The binder covered an acidic helical face of a DUF1987 domain-containing protein from Marinoscillum sp., along with the loops and strands beside it. The starting design was an antibody Fv. Nothing was measured: all structures and effects on binding were computed by a model.

Target: MVDFQIEATLNSPLIRLESDAGRILIQGRSTPESSIGIYFPVIEKVKKLFANVPRIDVTISLLYFNTSSSKCLFDLFKELKRLERRGAELSVHWYYEHDDEDMLETGEDYADILDLPFHFHPLIQMDNDSTPIAC

Starting design: VH: DVQLQESGPSLVKPSQTLSLTCSVTGDSVTSGRWSWIRKFPGNRLEYMGYVNPYGVTHYNPSLKSRISITRDTSKNQYYLDLNSVTTEDTATYYCANTRNGYWGQGTLVTVSA VL: DIVLTQSPATLSVTPGNSVSLSCRASQSVGFRLHWYQQKSHESPRLLIKFISKSLSGIPSRFSGSGSGTDFTLSINSVETEDFGMYFCQQRQTRPPTFGGGTKLEIK

Computed backbone of the complex, before any changes:
Amino acid sequence: MVDFQIEATLNSPLIRLESDAGRILIQGRSTPESSIGIYFPVIEKVKKLFANVPRIDVTISLLYFNTSSSKCLFDLFKELKRLERRGAELSVHWYYEHDDEDMLETGEDYADILDLPFHFHPLIQMDNDSTPIAC
Amino acid sequence: DVQLQESGPSLVKPSQTLSLTCSVTGDSVTSGRWSWIRKFPGNRLEYMGYVNPYGVTHYNPSLKSRISITRDTSKNQYYLDLNSVTTEDTATYYCANTRNGYWGQGTLVTVSA
Amino acid sequence: DIVLTQSPATLSVTPGNSVSLSCRASQSVGFRLHWYQQKSHESPRLLIKFISKSLSGIPSRFSGSGSGTDFTLSINSVETEDFGMYFCQQRQTRPPTFGGGTKLEIK
């Protein structure tokens, strides 16, 4: 059951919260004009909906994100750490293009500073949607 | 363009602390990971450690009790301190951002009485 | 630590000929195998990231291949400027480690 969802756009990710299943999904691209406008409501919903959820699985699958989104993601992970300290079993699944060292290192740095259980999943992707247009 | 430059003494006595400075221009020491790497006589390279954007460090376990990496964001510099050196610490020391292929020129530090 | 074994230790070649340099890892390094060149009195120069991805400005005669634990740097038609040391590096498991190097020298 989906409690809360923001649909993806070209510049903002799909965000889905399923408290009954203990699942959080953030997927796509995150370069919105206002990262706070996207992520602040999400963080507030997580505080309320996941307060008593015993197991939380978070999936992060972002092709890229800007600096303001990075700050907002850090705030989200700080809230998740607070829930873990209250007894929730947390697992973070971080997906990244296999040659995107920036994305991988960002996830590792979040995991290190917050002491969170991240699992890193490299993607090897044929870009089928980028079929060349004949000139 | 990004440039890294090591500075510090070229000669250090055994049991002393080896202290080096890396001056960075063209990028911030708070952007990405900033590393120290050394090359021993005989061409062996050893990754010593890094500091990340949050000021958190990660050290090679072989050096953990002796190494310290710090930074000064106002000067855009980061530093290596290696305690209790021996002649086996004689090497060329590089500062680097290896993800992007940025390396300093290297500085030879000799540990000798 | 992941050990990277490079062979041969020294490779003598006449300019114009092609060569292959081997790097073998003690366990899988996934895609995080990189190649450096270091000439005398210079800093290491990153040539190839992620097995086969050449950096901007690297001559097309340099190419990388391999998977898992076995990797190769190929230099087609070696030029006199190519002589020097070549190192592989893994960043899959911390700490990052380097191979012992292959010296490419004029025959």
């Amino acid at each position: 059951m989906v409690d809360f969802q923001i649909e993806a756009t070209l510049n903002s990710p799909l965000i889905r919260l399923e408290s009954d299943a203990g699942r959080i999904l953030i997927q796509g691209r995150s370069t919105p004009e206002s990262s706070i406008g996207i992520y602040f409501p999400v963080i507030e919903k997580v505080k309320k909906l996941f307060a008593n959820v015993p197991r939380i699985d978070v999936t992060i699958s972002l092709l890229y994100f800007n600096t303001s989104s990075s700050k907002c993601l850090f705030d989200l992970f700080k809230e998740l750490k607070r829930l873990e300290r209250r007894g929730a079993e947390l697992s973070v699944h971080w997906y990244y293009e296999h040659d995107d060292e920036d994305m991988l290192e960002t996830g590792e740095d979040y995991a290190d500073i917050l002491d969170l259980p991240f699992h890193f999943h490299p993607l090897i992707q044929m870009d089928n949607d980028s079929t060349p247009i004949a000139c | 363009d990004v440039q890294l430059q090591e500075s510090g003494p070229s000669l250090v006595k055994p049991s002393q602390t080896l202290s080096l400075t890396c001056s960075v221009t063209g990028d911030s020491v708070t952007s990405g990971r900033w590393s120290w790497i050394r090359k021993f006589p005989g061409n062996r390279l050893e990754y010593m450690g890094y500091v990340n954007p949050y000021g958190v460090t990660h050290y090679n376990p072989s050096l953990k009790s002796r190494i310290s990496i710090t930074r000064d964001t106002s000067k855009n510099q980061y530093y290596l301190d290696l305690n209790s050196v021996t002649t086996e610490d004689t090497a060329t020391y590089y500062c680097a951002n290896t993800r992007n292929g940025y390396w300093g020129q290297g500085t030879l530090v000799t540990v000798s009485a | 630590d992941i050990v990277l074994t490079q062979s041969p230790a020294t490779l003598s070649v006449t300019p114009g000929n092609s060569v292959s340099l081997s790097c073998r890892a003690s366990q899988s390094v996934g895609f995080r195998l990189h190649w450096y060149q270091q000439k005398s009195h210079e800093s290491p120069r990153l040539l190839i990231k992620f097995i086969s991805k050449s950096l901007s400005g690297i001559p097309s005669r340099f190419s990388g291949s391999g998977s898992g634990t076995d990797f190769t740097l190929s230099i087609n038609s070696v030029e006199t400027e190519d002589f020097g040391m070549y190192f592989c590096q893994q960043r899959q498991t911390r700490p990052p480690t380097f191979g012992g190097g292959t010296k490419l020298e004029i025959k």

Numbering runs sequentially along each chain. Antibody residues are marked heavy or light, and residues without a chain name belong to the target. Each round mutated the incumbent, the best design up to that point.

## Round 1

The mutations were heavy P53->H / heavy Y54->F / light F31->A. In CDR-H2, the proline grazed the target's D109 and the tyrosine lay against F74, D109, Y110 and I113. The CDR-L1 phenylalanine touched H98 and I124.

Predicted affinity was essentially unchanged, and the incumbent stayed. In a shifted pose, histidine reached T106, phenylalanine kept the tyrosine's partners, and alanine lost contact. Neither the hydroxyl nor the light-chain ring seemed essential, although opposing effects may have cancelled.

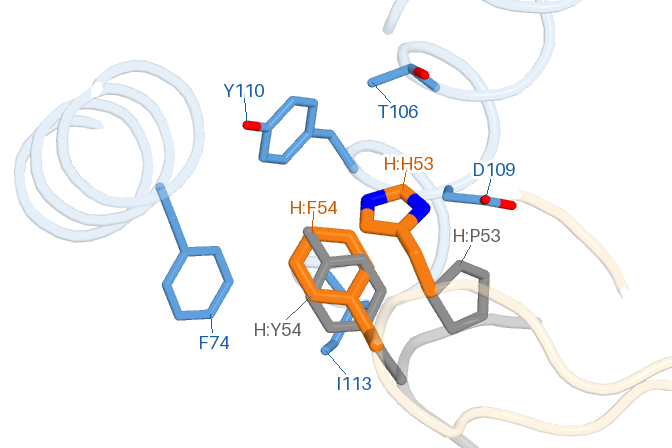
Heavy Y54->F / P53->H near the target's F74, T106, D109, Y110 and I113, with old side chains gray, new ones orange and target residues blue. Dashes in these pictures mark polar contacts in a single prediction; the text goes by what most predictions agree on, which may be fewer bonds.

## Round 2

Next came heavy R33->H / light R32->K / light F50->A. Heavy R33, in CDR-H1, leaned on E105 and formed salt bridges with E108 and D109. Light R32 touched L104, and light F50, in CDR-L2, rested against D99 and E101.

The variant underperformed badly in silico, and the model could not place it reliably. Histidine is shorter than arginine and mostly neutral, so it probably could not sustain the salt bridges, though the other mutations may have contributed.

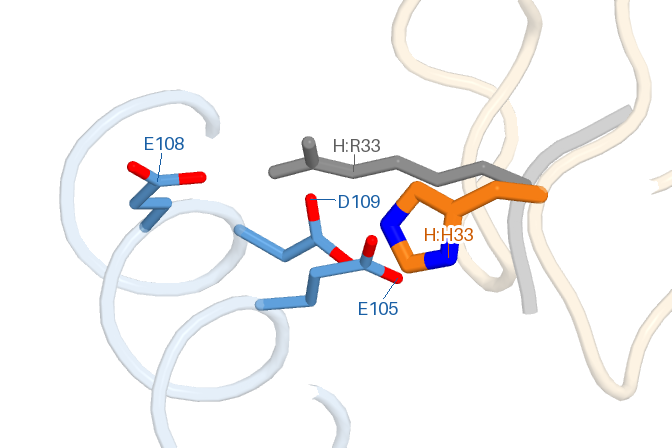
Heavy R33->H laid onto the incumbent's pose, beside the target's E105, E108 and D109.

## Round 3

Light R32->Y / K49->T / K53->Q replaced the arginine on L104, a framework lysine paired with E101, and a CDR-L2 lysine paired with D99.

Predicted affinity decreased sharply. Tyrosine hydrogen-bonded to the H98 backbone and touched E101 and L104, but threonine and glutamine made no lasting contact. The lysines' salt bridges probably mattered more than the tyrosine's additions.

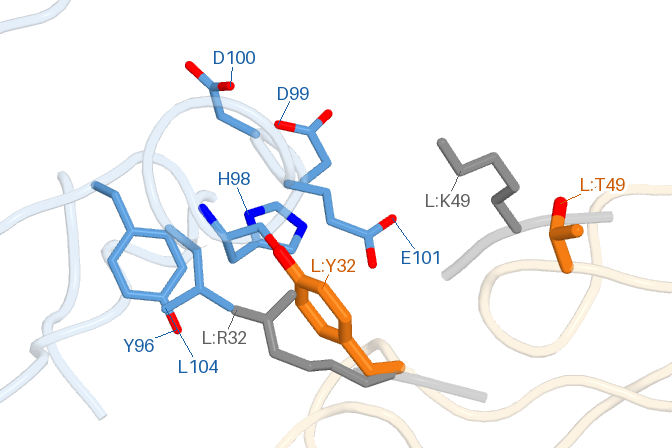
Light R32->Y / K49->T with the target's Y96, H98, D99, D100, E101 and L104.

## Round 4

Heavy R33->L / heavy Y54->W / light K53->R changed the arginine bridging E108 and D109, the ring on the patch around I113, and the partner of D99.

A large predicted loss followed, with no dependable pose. Leucine cannot pair with carboxylates, making it a likely cause, but tryptophan's bulk could also have interfered.

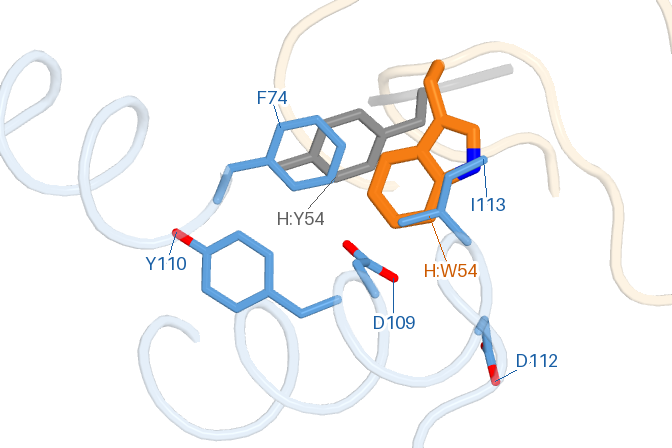
Heavy Y54->W laid onto the incumbent's pose, near the target's F74, D109, Y110, D112 and I113.

## Round 5

This round tried heavy R99->H / light R32->I / light F50->Y. Heavy R99, in CDR-H3, lay against E101 and D102 and formed salt bridges with D102 and E105. The light residues touched L104 and the D99/E101 pair, respectively.

The set was predicted to weaken binding greatly, and its placement was uncertain. Removing a positive charge from that acidic cluster was a plausible, though not isolated, cause.

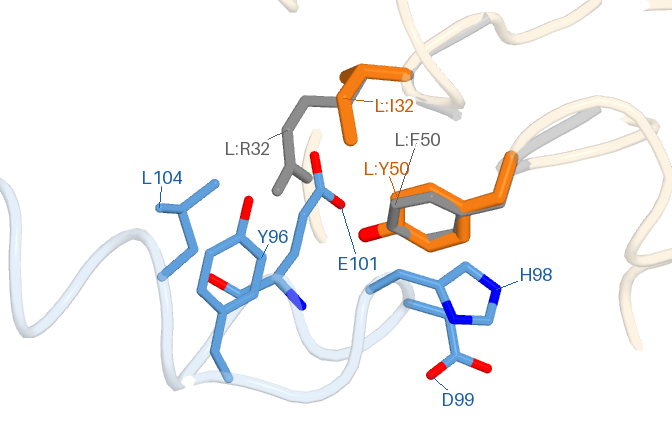
Light F50->Y / R32->I laid onto the incumbent's pose, with the target's Y96, H98, D99, E101 and L104.

## Round 6

Heavy R99->E alone reversed the charge facing E101, D102 and E105.

Predicted affinity fell steeply, and no convincing complex emerged. A glutamate would both forfeit the salt bridges and repel the surrounding acids.

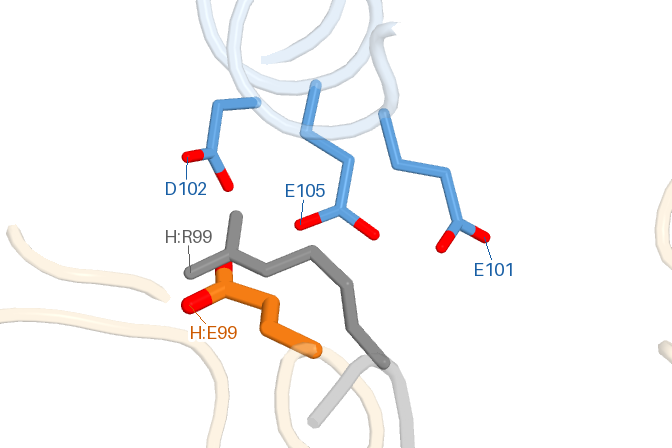
Heavy R99->E laid onto the incumbent's pose, by the target's E101, D102 and E105.

## Round 7

Heavy R99->I put a neutral, branched side chain in the same acidic cluster.

It also underperformed by a wide margin in silico. Isoleucine touched E101 and E105 but could form no salt bridge, and light K49 lost its pairing with E101. Avoiding repulsion was apparently insufficient: the site seemed to need the arginine's charge.

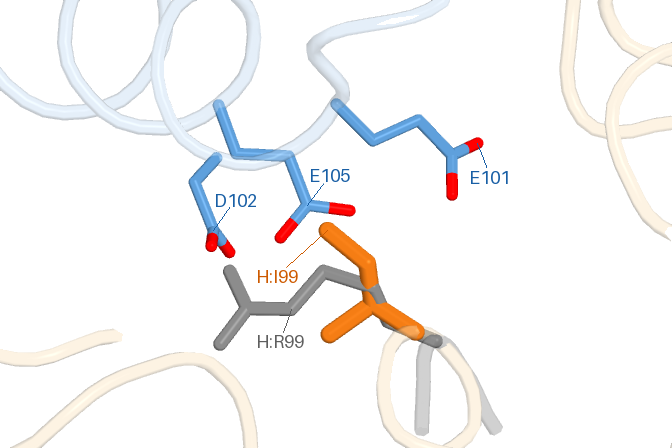
Heavy R99->I with the target's E101, D102 and E105.

## Round 8

Heavy Y50->F removed the hydroxyl from a CDR-H2 tyrosine that only brushed D112.

The mutation brought a predicted gain and gave a new incumbent. Phenylalanine made no stable target contact, but heavy R99 settled against E105, light R32 paired with E108, and light F50 reached H98. The benefit was probably indirect, perhaps a better seating of the Fv.

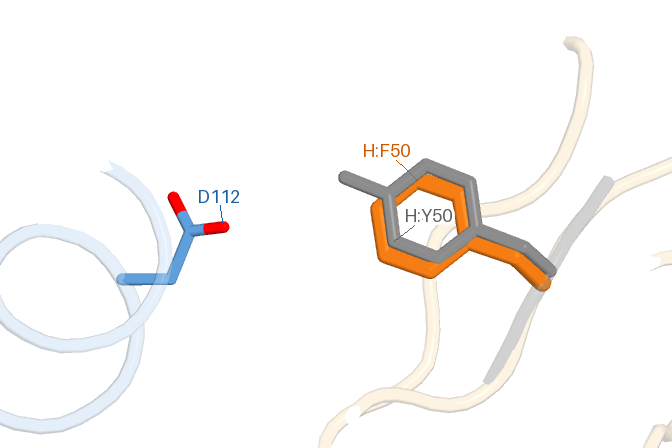
Heavy Y50->F near the target's D112.

## Round 9

Heavy V56->I lengthened a CDR-H2 side chain that rested on I113.

The predicted loss was large. Isoleucine still touched I113, while heavy Y54 lost F74. The extra carbon may have nudged the loop, but the contacts hardly explained so great an effect.

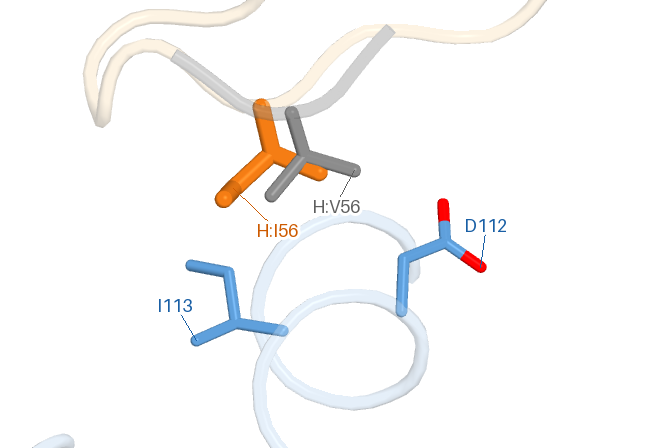
Heavy V56->I beside the target's D112 and I113.

## Round 10

The mutations were light F31->L / R32->Q / I51->V. In the incumbent, light F31 touched H98, P122 and I124, and light R32 lay on L104 while pairing with E101 and E108. Light I51 had no steady contact.

This variant outperformed the incumbent in silico and replaced it. Leucine kept H98 and I124, glutamine hydrogen-bonded to the H98 backbone, and valine stayed off the target. Heavy R33 gained a hydrogen bond to the E105 backbone, and light R91 traded its E101 salt bridge for contact with L104. Heavy Y54 left F74 and Y110. Backbone hydrogen bonds may have offset the lost charge, though no single mutation could be credited.

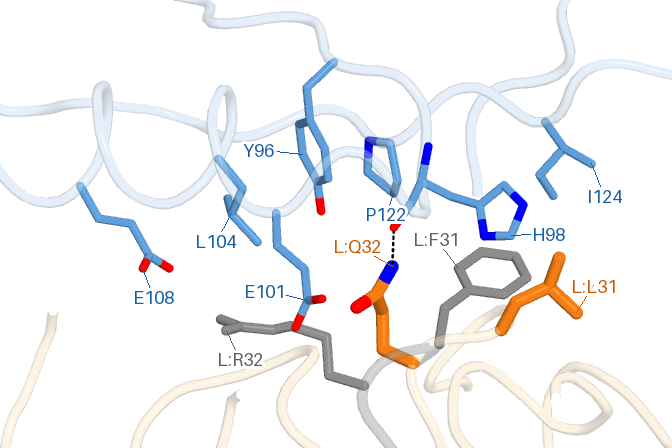
Light F31->L / R32->Q among the target's Y96, H98, E101, L104, E108, P122 and I124.

## Round 11

Heavy R99->E / light G30->L / light F50->K altered the arginine bridging D102 and E105, a CDR-L1 glycine without target contacts, and the ring against H98, D99 and E101.

Predicted affinity dropped heavily, and the pose was unreliable. Given round 6, the charge reversal could have accounted for this alone.

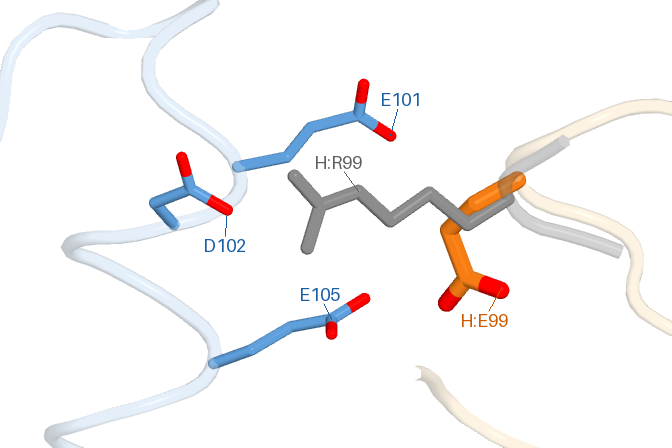
Heavy R99->E laid onto the incumbent's pose, facing the target's E101, D102 and E105.

## Round 12

Heavy R33->M / heavy R99->K / light G30->L changed the same glycine and both arginines, which together engaged the helix from E101 to D109.

The variant fell far behind in silico, without a trustworthy pose. Methionine lacks charge, and lysine offers fewer hydrogen-bonding directions than arginine. Either could have loosened the hold on the helix.

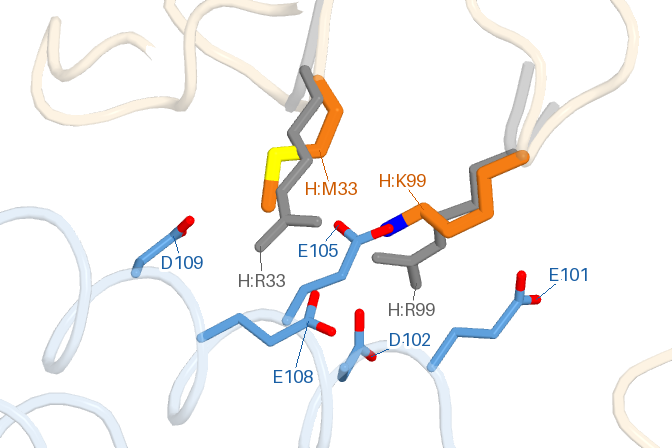
Heavy R99->K / R33->M laid onto the incumbent's pose, with the target's E101, D102, E105, E108 and D109.

## Round 13

In heavy P53->D / heavy Y54->L / light R94->S, the proline had skimmed D109 and the tyrosine had touched I113. The CDR-L3 arginine had paired with E108 and D112.

These mutations were predicted to weaken binding severely, and the model settled on no clear arrangement. Adding an acid near D109 while removing a basic partner probably spoiled the charge match.

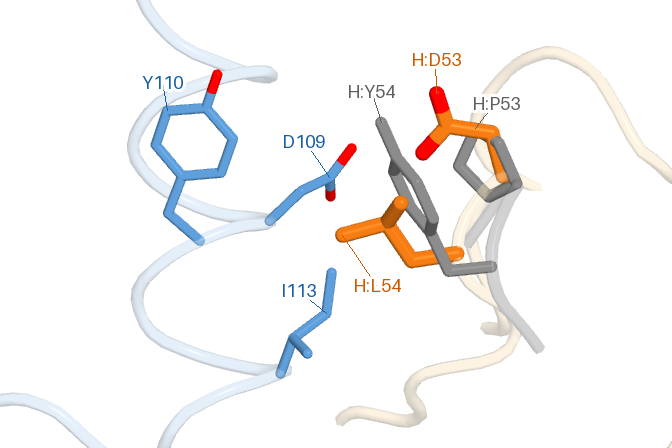
Heavy Y54->L / P53->D laid onto the incumbent's pose, near the target's D109, Y110 and I113.

## Round 14

Heavy Y54->E / heavy N100->G / light Q32->R replaced the tyrosine on I113, a CDR-H3 asparagine without target contacts, and the glutamine bonded to the H98 backbone.

The result was a large predicted loss, in a different pose. Glutamate now touched P122, arginine paired with D109, and glycine made no contact. A negative charge may have been unwelcome at the tyrosine's former site, close to D109.

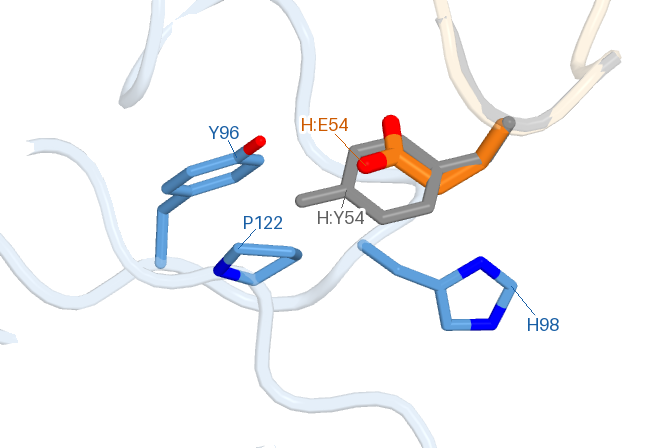
Heavy Y54->E, with the old binder laid onto the new pose, near the target's Y96, H98 and P122.

## Round 15

The next set was heavy Y54->L / heavy H58->Y / light G30->E. The tyrosine rested on I113, the CDR-H2 histidine just reached D112, and the glycine had no target partner.

Predicted affinity increased, and the variant became the incumbent. Leucine only grazed I113 and the new tyrosine had no steady contact, but glutamate and light Q92 both met P122. Closer packing there may have outweighed lost heavy-chain contacts, including that of heavy V56 with I113. The leucine's presence here also suggested that round 13 had suffered mainly from its other mutations.

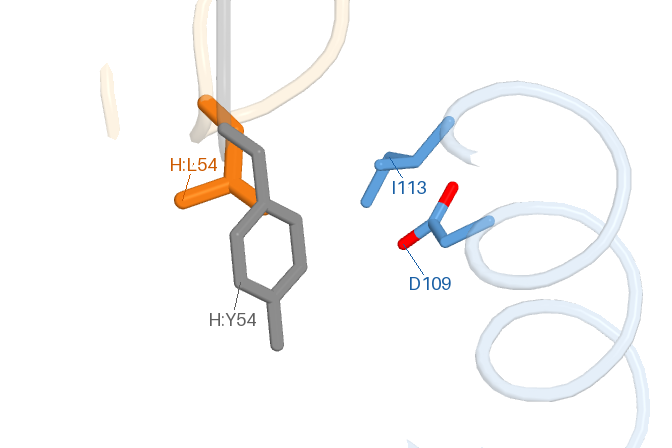
Heavy Y54->L beside the target's D109 and I113.

## Round 16

Heavy N52->L / light E30->G / light Q32->K changed a CDR-H2 asparagine hydrogen-bonded to D109 and the CDR-L1 residues on P122. The glutamine also bonded to the H98 backbone.

Predicted affinity decreased greatly, and the Fv adopted another pose. Leucine met E101, lysine paired with D109, and glycine touched nothing. The original hydrogen bonds had probably helped to orient the binder.

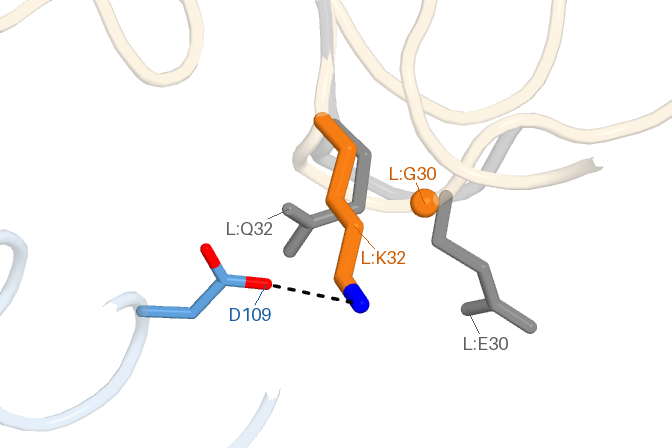
Light Q32->K / E30->G, with the old binder laid onto the new pose, near the target's D109.

## Round 17

Heavy R33->K / F50->L / R99->M replaced a ring that skimmed D112 and both arginines. Heavy R33 bonded to the E105 backbone and paired with E108 and D109, while heavy R99 paired with E101, D102 and E105.

The variant underperformed markedly in silico. Lysine kept the salt bridges but lost the backbone bond, leucine made no contact, and methionine only touched E101. As in round 7, a neutral residue at heavy 99 was a likely cause.

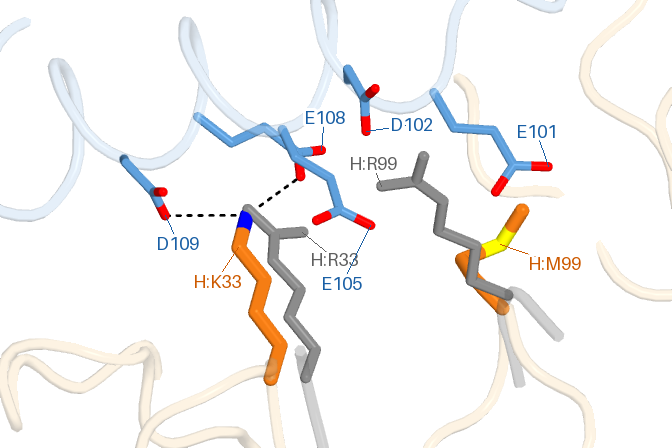
Heavy R33->K / R99->M with the target's E101, D102, E105, E108 and D109.

## What the predictions favored

The best design came from round 15 and carried heavy Y50->F / Y54->L / H58->Y and light G30->E / F31->L / R32->Q / I51->V. It far outperformed the start in silico, with a confidently modelled interface.

Final design: VH: DVQLQESGPSLVKPSQTLSLTCSVTGDSVTSGRWSWIRKFPGNRLEYMGFVNPLGVTYYNPSLKSRISITRDTSKNQYYLDLNSVTTEDTATYYCANTRNGYWGQGTLVTVSA VL: DIVLTQSPATLSVTPGNSVSLSCRASQSVELQLHWYQQKSHESPRLLIKFVSKSLSGIPSRFSGSGSGTDFTLSINSVETEDFGMYFCQQRQTRPPTFGGGTKLEIK

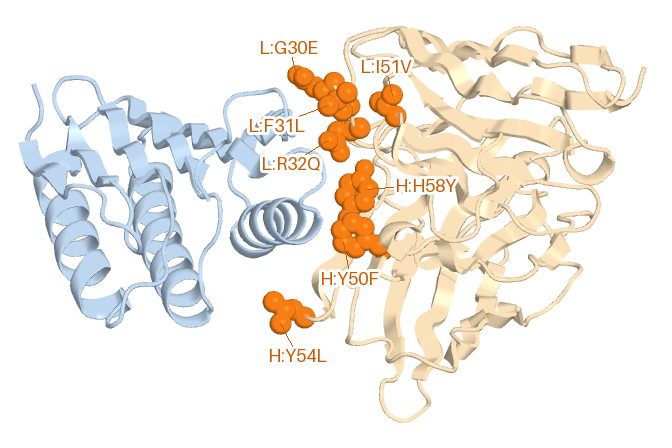
The whole final complex, with the target pale blue, the binder pale orange and side chains that differ from the start as orange spheres.

Above all, the predictions favored positive side chains along the acidic helix. The evidence was clearest for heavy R99, facing E101, D102 and E105. Heavy R33 served E108 and D109, light R91 served E108, and light R94 served E108 and D112. Light K49 and K53 paired with E101 and D99. Support for these other positions came only from contacts or combined mutations.

Around the charges, the preferred design used neutral hydrogen bonders: heavy N52 to D109, light Q32 to the H98 backbone, and light Q92 to the F120 backbone. Light E30, L31 and F50 supplied packing across P122, H98 and D99. Phenylalanine was favored over tyrosine at heavy 50, whereas heavy 54 did not require a ring.

The predictions argued against enlarging heavy V56 to isoleucine, placing acids opposite the acidic helix, or neutralizing the residues that paired with its core. Charge was best judged site by site, since the favored design gave up an arginine at light 32 and gained a glutamate beside P122.